# Shaping a nanobody against YjbR

An arginine stands out from a helix of the YjbR protein from Asticcacaulis, a long, charged side chain beside a patch of small alanines. That helix and a neighboring one form most of the site for the nanobody followed here. All structures and binding outcomes described are computed predictions, not measurements.

Target sequence: MVDSALVHELVAVLPGAINDSTPERLIFSVRGRGFAWTFMQRDTPKQKRWPNRDVLAVSCPLDHKELLIEAAPDIFFDDAHYRGYPAVLVRLPAISADELANLLARAHAMQLNKPLKPKRPRQ

Starting nanobody: QVQLVETGGGLVQAGGSLRLSCAASGNISNAFLLGWYRQAPGKQRELVAAILGPDGTSYADSVQGRFTISRDNAKNAVYLQMNSLTPEDTAVYFCNARSISPRNRRSVEEYWGQGTQVTVSS

Computed backbone of the complex, before any changes:
């Protein structure tokens, strides 16, 4: 069973990862790009979003996101707010530590390896 | 416990190539990070190359395009192919692995080799 302490340990060893988490919300980035964060849940359209500490959003290519949800819907899911967005929602009580470690490392690599903006030529 | 042993270091002329190998005494196929670090005299240890998860890779800017990290799960080994070497690549190179503890599934285990010297002459 995965808790937030393990998520902190897994991220702490990833090169260049920045931890901006609060006691209520996990927030991790690399090169200024988020790769994992606590899901802000809304139960009805009129309610304020609240941090669901059992659900971690993790950066993921869209085609891989769809495959994960199809293969293991009790672990991986989507939300209308996230439709078409390259992140998958993960139920932390359901995912194994080994699977989460690999998912976080992949999400980190995805954001780390995005091309840097080229320097603008002098005008 | 996993023990990591680096081999393949040595003296090479600038422009040359070396291939470092890291043999593991235990199973590293489940490691979520496999890396090569280096430390030159008087400098801090720096990441050179890493395999991140099943298929991600990362390289230091100084080695991008010249070095290639790879793994062979059947041989329980990690490799670093180093091409177009320069004197600035002179350092002790260390293999590193990080995985979830099989005994305590709530902690990360970290393993380091003892290092192998790479010396690039001008």
């Amino acid at each position: 069973m995965v808790d937030s302490a393990l998520v902190h340990e897994l991220v702490a060893v990833l090169p260049g990862a920045i931890n901006d988490s609060t006691p209520e919300r996990l927030i991790f980035s690399v090169r200024g790009r988020g790769f994992a964060w606590t899901f802000m849940q809304r139960d009805t359209p009129k309610q304020k979003r609240w941090p669901n500490r059992d659900v971690l959003a993790v950066s993921c290519p869209l085609d891989h996101k769809e495959l994960l949800i199809e293969a293991a819907p009790d672990i991986f899911f989507d939300d209308a707010h996230y439709r078409g967005y390259p992140a998958v929602l993960v139920r932390l009580p359901a995912i194994s530590a080994d699977e989460l470690a690999n998912l976080l490392a992949r999400a980190h690599a995805m954001q780390l390896n995005k091309p840097l903006k080229p320097k603008r030529p002098r005008q | 416990q996993v023990q990591l042993v680096e081999t393949g270091g040595g003296l090479v002329q600038a422009g040359g190539s070396l291939r470092l190998s890291c043999a593991a005494s235990g199973n590293i196929s489940n490691a979520f990070l496999l890396g090569w670090y280096r430390q030159a005299p008087g400098k801090q240890r720096e990441l050179v190359a890493a395999i991140l998860g099943p298929d991600g890779t990362s390289y230091a800017d100084s080695v991008q395009g010249r070095f290639t990290i790879s793994r062979d799960n059947a041989k329980n080994a990690v490799y670093l192919q180093m091409n177009s070497l320069t004197p600035e690549d002179t350092a002790v190179y260390f293999c590193n692995a990080r995985s979830i503890s099989p005994r305590n599934r709530r902690s990360v285990e970290e393993y380091w080799g003892q290092g192998t010297q790479v010396t690039v002459s001008s």

Numbering runs sequentially along each chain, without an antibody scheme. Each round alters the baseline, meaning the best design so far, in the binder's CDR2 or CDR3 loop.

## CDR3 beside target Asp98

Problem: Binder Arg105 forms a salt bridge with target Asp98. What happens when round 1 changes Arg105 to Tyr?

Solution: The modelled interaction gets weaker, and the starting design remains the baseline. The variant cannot be placed reliably on the target. Tyrosine is neutral, so losing the charge pair is a plausible cause.

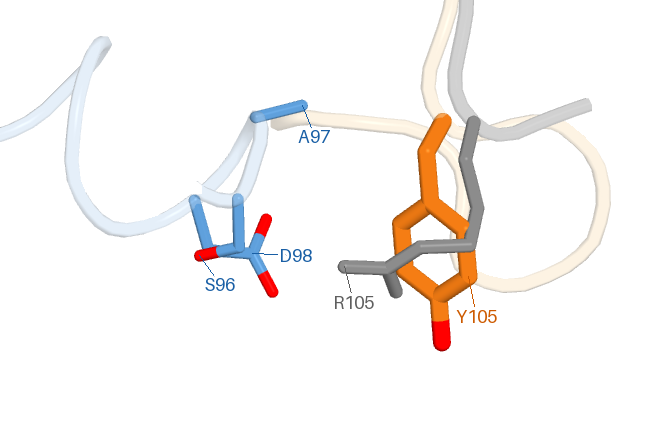
Arg105 to Tyr near target Ser96, Ala97 and Asp98, with the old side chain gray, the new one orange and target residues blue. Dashes in these pictures mark polar contacts in a single prediction; only those that persist from model to model count as bonds in the text.

Problem: Round 2 changes the same partner of target Asp98, binder Arg105, to Thr. How does a small polar residue fare?

Solution: It is disfavored by the calculation and dropped. Again no dependable binding arrangement emerges. Two neutral residues of very different size both fall short, which suggests that charge matters here.

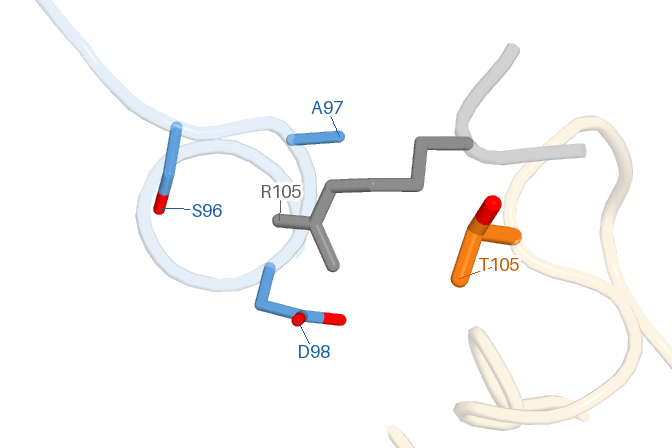
Arg105 to Thr, laid onto the earlier design's pose, beside target Ser96, Ala97 and Asp98.

Problem: What if round 3 changes binder Arg105 to Lys, still opposite target Asp98?

Solution: The variant is a better predicted binder, and Lys105 enters the baseline. Lysine keeps the salt bridge, consistent with a preference for positive charge. The contacts do not explain its advantage over arginine.

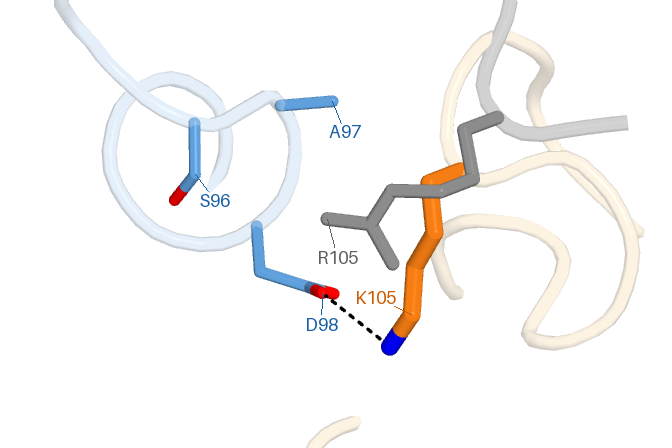
Arg105 to Lys, with target Ser96, Ala97 and Asp98.

## CDR3 along the target's N-terminal helix

Problem: Binder Val108 rests against target Glu9 and Leu10 and makes a backbone hydrogen bond to Glu9. What does Val108 to Ile do in round 4?

Solution: The predicted effect is positive, so Ile108 is carried forward. It lies against the same two residues, although the hydrogen bond disappears. Its extra carbon may fill the space beside target Leu10 more fully.

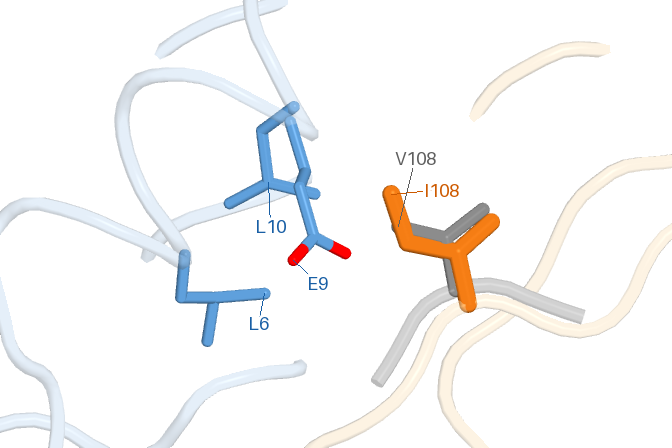
Val108 to Ile, beside target Leu6, Glu9 and Leu10.

Problem: Binder Arg98 leans on target Val13. How does the design respond to Arg98 to His in round 5?

Solution: The modelled interaction gets stronger, and His98 is kept. Histidine still meets Val13, while binder Leu52 trades contact with target Pro15 for target His108. A compact, mostly neutral ring probably suits a nonpolar valine better than a long, charged side chain does.

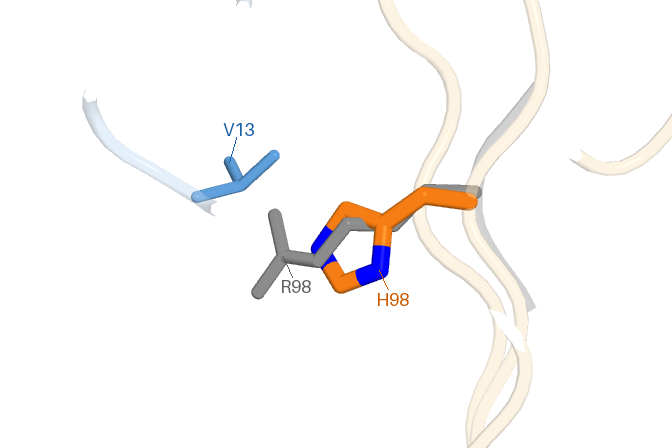
Arg98 to His, with target Val13.

## CDR2 along the target's C-terminal helix

Problem: In the baseline, binder Pro54 sits against target Arg106, and binder Gly56 only grazes target Ala109. What comes of combining Pro54 to Tyr and Gly56 to Leu in round 6?

Solution: The calculation favors the pair, and both join the baseline. Tyr54 just brushes target Asn102, whereas Leu56 lies across target Arg106 and Ala109. Hydrogen bonds also appear from the binder's Gly53 backbone to target Arg106, and from binder Ser58 to target Asn113. Added nonpolar contact may help, but this round alone cannot credit either change.

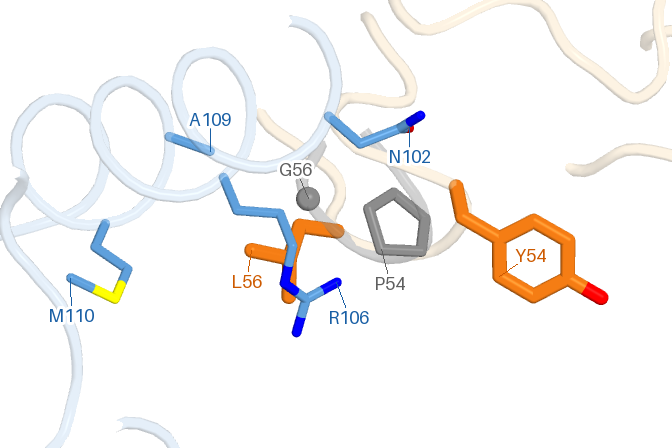
Pro54 to Tyr and Gly56 to Leu, with target Asn102, Arg106, Ala109 and Met110.

Problem: Binder Ser58 now hydrogen bonds to target Asn113. What is the effect of Ser58 to Ala in round 7?

Solution: Predicted binding is about the same, so the baseline retains serine. Alanine gives up the hydrogen bond but touches target Leu112, and binder Asp61 gains a salt bridge with target Arg31. These shifts may offset each other, or the bond may be worth little.

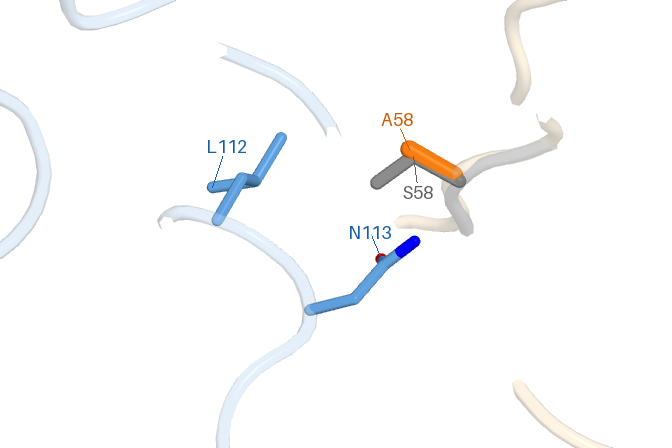
Ser58 to Ala, beside target Leu112 and Asn113.

Problem: Binder Gly53 bonds through its backbone to target Arg106. Where does Gly53 to Thr lead in round 8?

Solution: It gives a far poorer predicted binder, and glycine stays. Thr53 contacts target Asn102 and hydrogen bonds to its backbone. Binder Tyr54 meets target Arg106 and binder Asp61 pairs with target Arg31, but binder Asp55 loses its salt bridge to target Arg106. A branched side chain likely rearranges the loop at a cost the new contacts cannot repay.

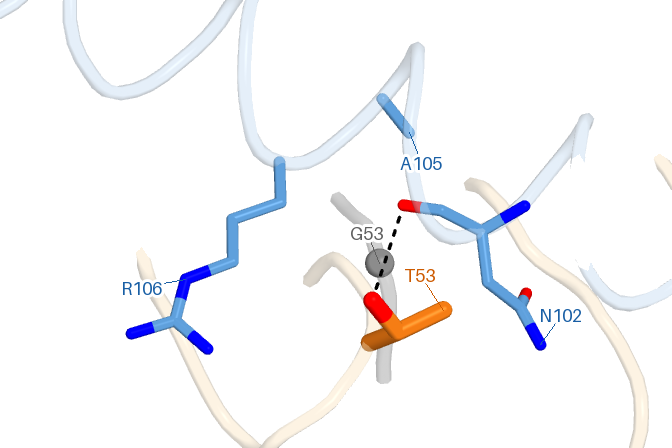
Gly53 to Thr, with target Asn102, Ala105 and Arg106.

## The CDR3 rim and the CDR2 face

Problem: The binder has its own Arg106, in CDR3, which only skims target Leu6 and Ala97. What follows when round 9 changes this Arg106 to Leu?

Solution: The predicted effect is negative, and the change is discarded. Leucine settles against target Met1 and Val2. Chain ends are often mobile, so those contacts may offer little, though they do not explain the decline.

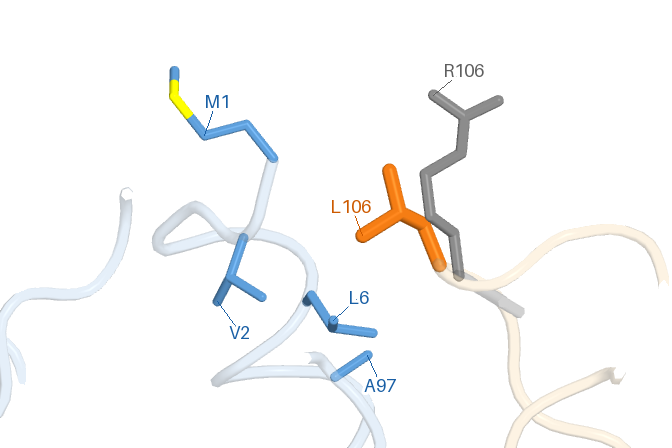
Binder Arg106 to Leu, with target Met1, Val2, Leu6 and Ala97.

Problem: Binder Leu56 covers target Arg106 and Ala109, while binder Arg106 lightly touches target Leu6 and Ala97. What if round 10 changes both, Leu56 to Gly and Arg106 to Gly?

Solution: The modelled interaction gets much weaker, and neither change is kept. Gly56 hardly reaches target Ala109, Gly106 hardly reaches target Leu6 and Glu9, and binder Gly53 loses its hydrogen bond. Salt bridges gained from binder Asp61 to target Arg31 and binder Lys105 to target Asp98 do not compensate. Lost packing and looser loops could both contribute.

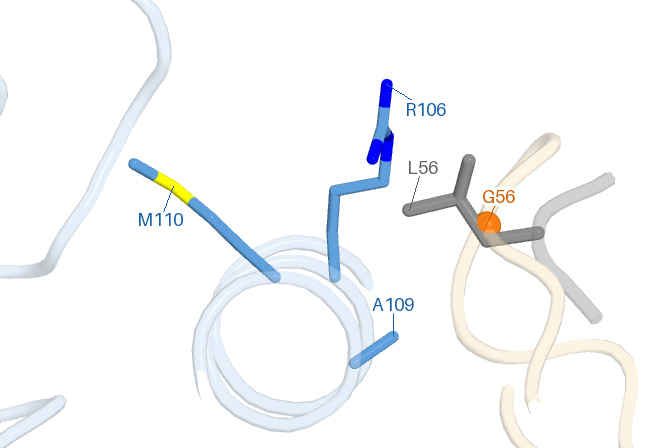
Leu56 to Gly from the paired change, with target Arg106, Ala109 and Met110.

Problem: Binder Asp55 makes a salt bridge with target Arg106. How does Asp55 to His fare in round 11?

Solution: The calculation strongly disfavors it, leaving Asp55 in place. Histidine finds no lasting target contact, and binder Gly53 again loses its hydrogen bond, although binder Arg106 gains one to the backbone of target Met1. The negative charge probably holds the target's arginine where the loop backbone can also engage it.

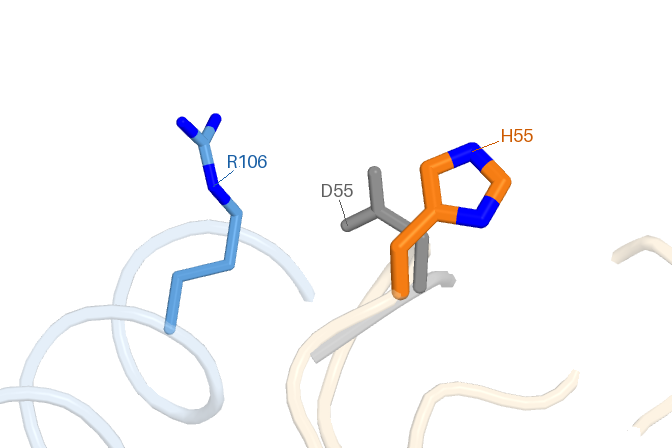
Asp55 to His, with target Arg106.

Problem: Round 12 changes binder Leu56 to Gly alone, at its contact with target Arg106 and Ala109. What results?

Solution: This is a poorer predicted binder, so Leu56 remains. Glycine scarcely touches Ala109, and the hydrogen bonds from binder Gly53 and Ser58 both vanish. Leucine thus appears to seat the surrounding loop as well as cover the helix. The larger decline in round 10 suggests that changing binder Arg106 to Gly carries its own cost there.

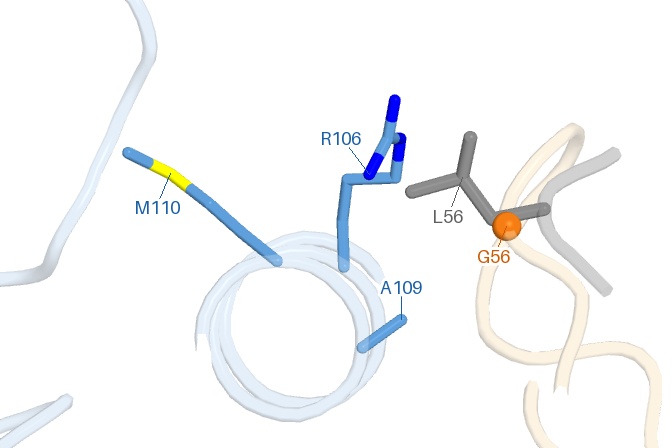
Leu56 to Gly alone, with target Arg106, Ala109 and Met110.

Problem: What happens in round 13 when binder Ser58, the hydrogen bond partner of target Asn113, changes to Thr?

Solution: The predicted effect is roughly neutral, and the baseline keeps serine. Threonine preserves the bond and adds contact with target Leu112. With alanine also making little difference, this position seems tolerant of small side chains.

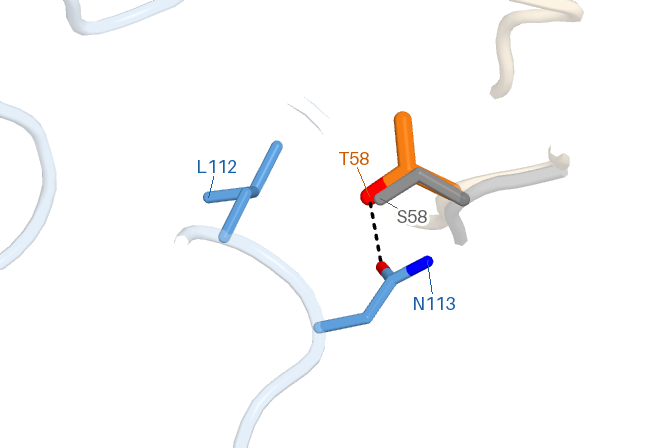
Ser58 to Thr, beside target Leu112 and Asn113.

Problem: Binder Leu52 lies over target Ala105 and Ala109. What does round 14 show for Leu52 to Ser?

Solution: The predicted effect is strongly negative, and leucine is retained. The variant has no trustworthy placement from which to read contacts. The two alanines offer a shallow nonpolar surface that a short, polar serine presumably cannot cover.

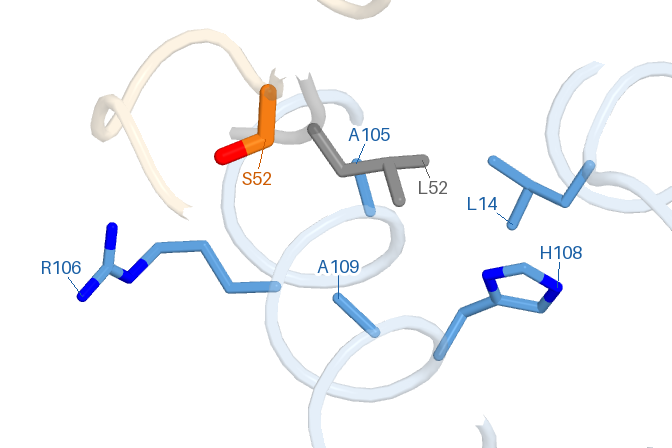
Leu52 to Ser, laid onto the earlier design's pose, with target Leu14, Ala105, Arg106, His108 and Ala109.

## CDR3 beside target Glu9 and Leu10

Problem: Binder Ile108 presses against target Glu9 and Leu10. How does Ile108 to Tyr turn out in round 15?

Solution: The modelled interaction gets far weaker, so Ile108 stays. Tyrosine still touches target Glu9 but meets Val13 instead of Leu10. Taken with round 4, this suggests a space that isoleucine fills better than valine and that a large aromatic ring fits poorly.

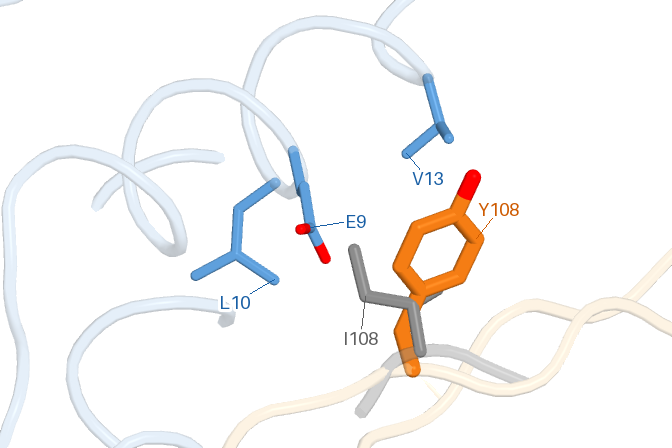
Ile108 to Tyr, with target Glu9, Leu10 and Val13.

## The whole interface

The best design overall comes from round 6 and is a far better predicted binder than the start. It carries Pro54 to Tyr, Gly56 to Leu, Arg98 to His, Arg105 to Lys and Val108 to Ile, and its interface is modelled with confidence.

Final nanobody: QVQLVETGGGLVQAGGSLRLSCAASGNISNAFLLGWYRQAPGKQRELVAAILGYDLTSYADSVQGRFTISRDNAKNAVYLQMNSLTPEDTAVYFCNAHSISPRNKRSIEEYWGQGTQVTVSS

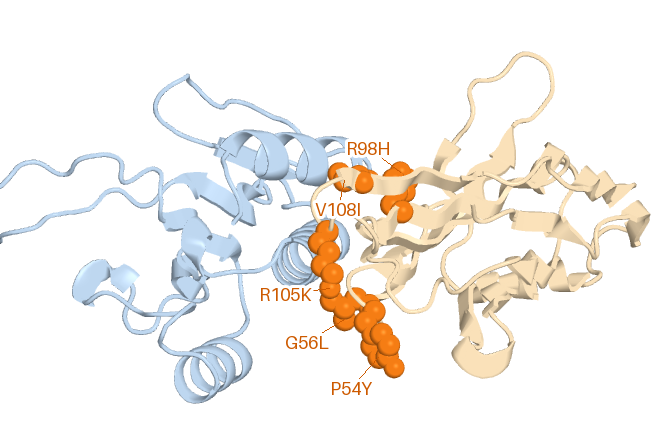
The final complex, with the target pale blue, the binder pale orange and side chains that differ from the start as orange spheres.

The predictions favor a CDR2 built around target Arg106 and the nearby alanines. On the binder, that means a negative charge at 55, glycine at 53 and nonpolar leucines at 52 and 56. Position 58 accepts serine, alanine or threonine, while the value of Tyr54 is not isolated.

In CDR3 they favor histidine over arginine at 98, a medium-sized aliphatic residue at 108, arginine over leucine at 106 and lysine at 105, although its salt bridge is not a steady feature of the final model. Binder Phe32 spans both target helices, Leu47 meets target Pro15, the Thr57 backbone bonds to target Asn113, and Ile100 covers target Ala97, Asp98 and Ala101. None of these is varied.

The calculations argue against removing the charge at binder positions 55 or 105, shrinking either CDR2 leucine, or adding bulk at Gly53 or Ile108, even when new contacts appear elsewhere.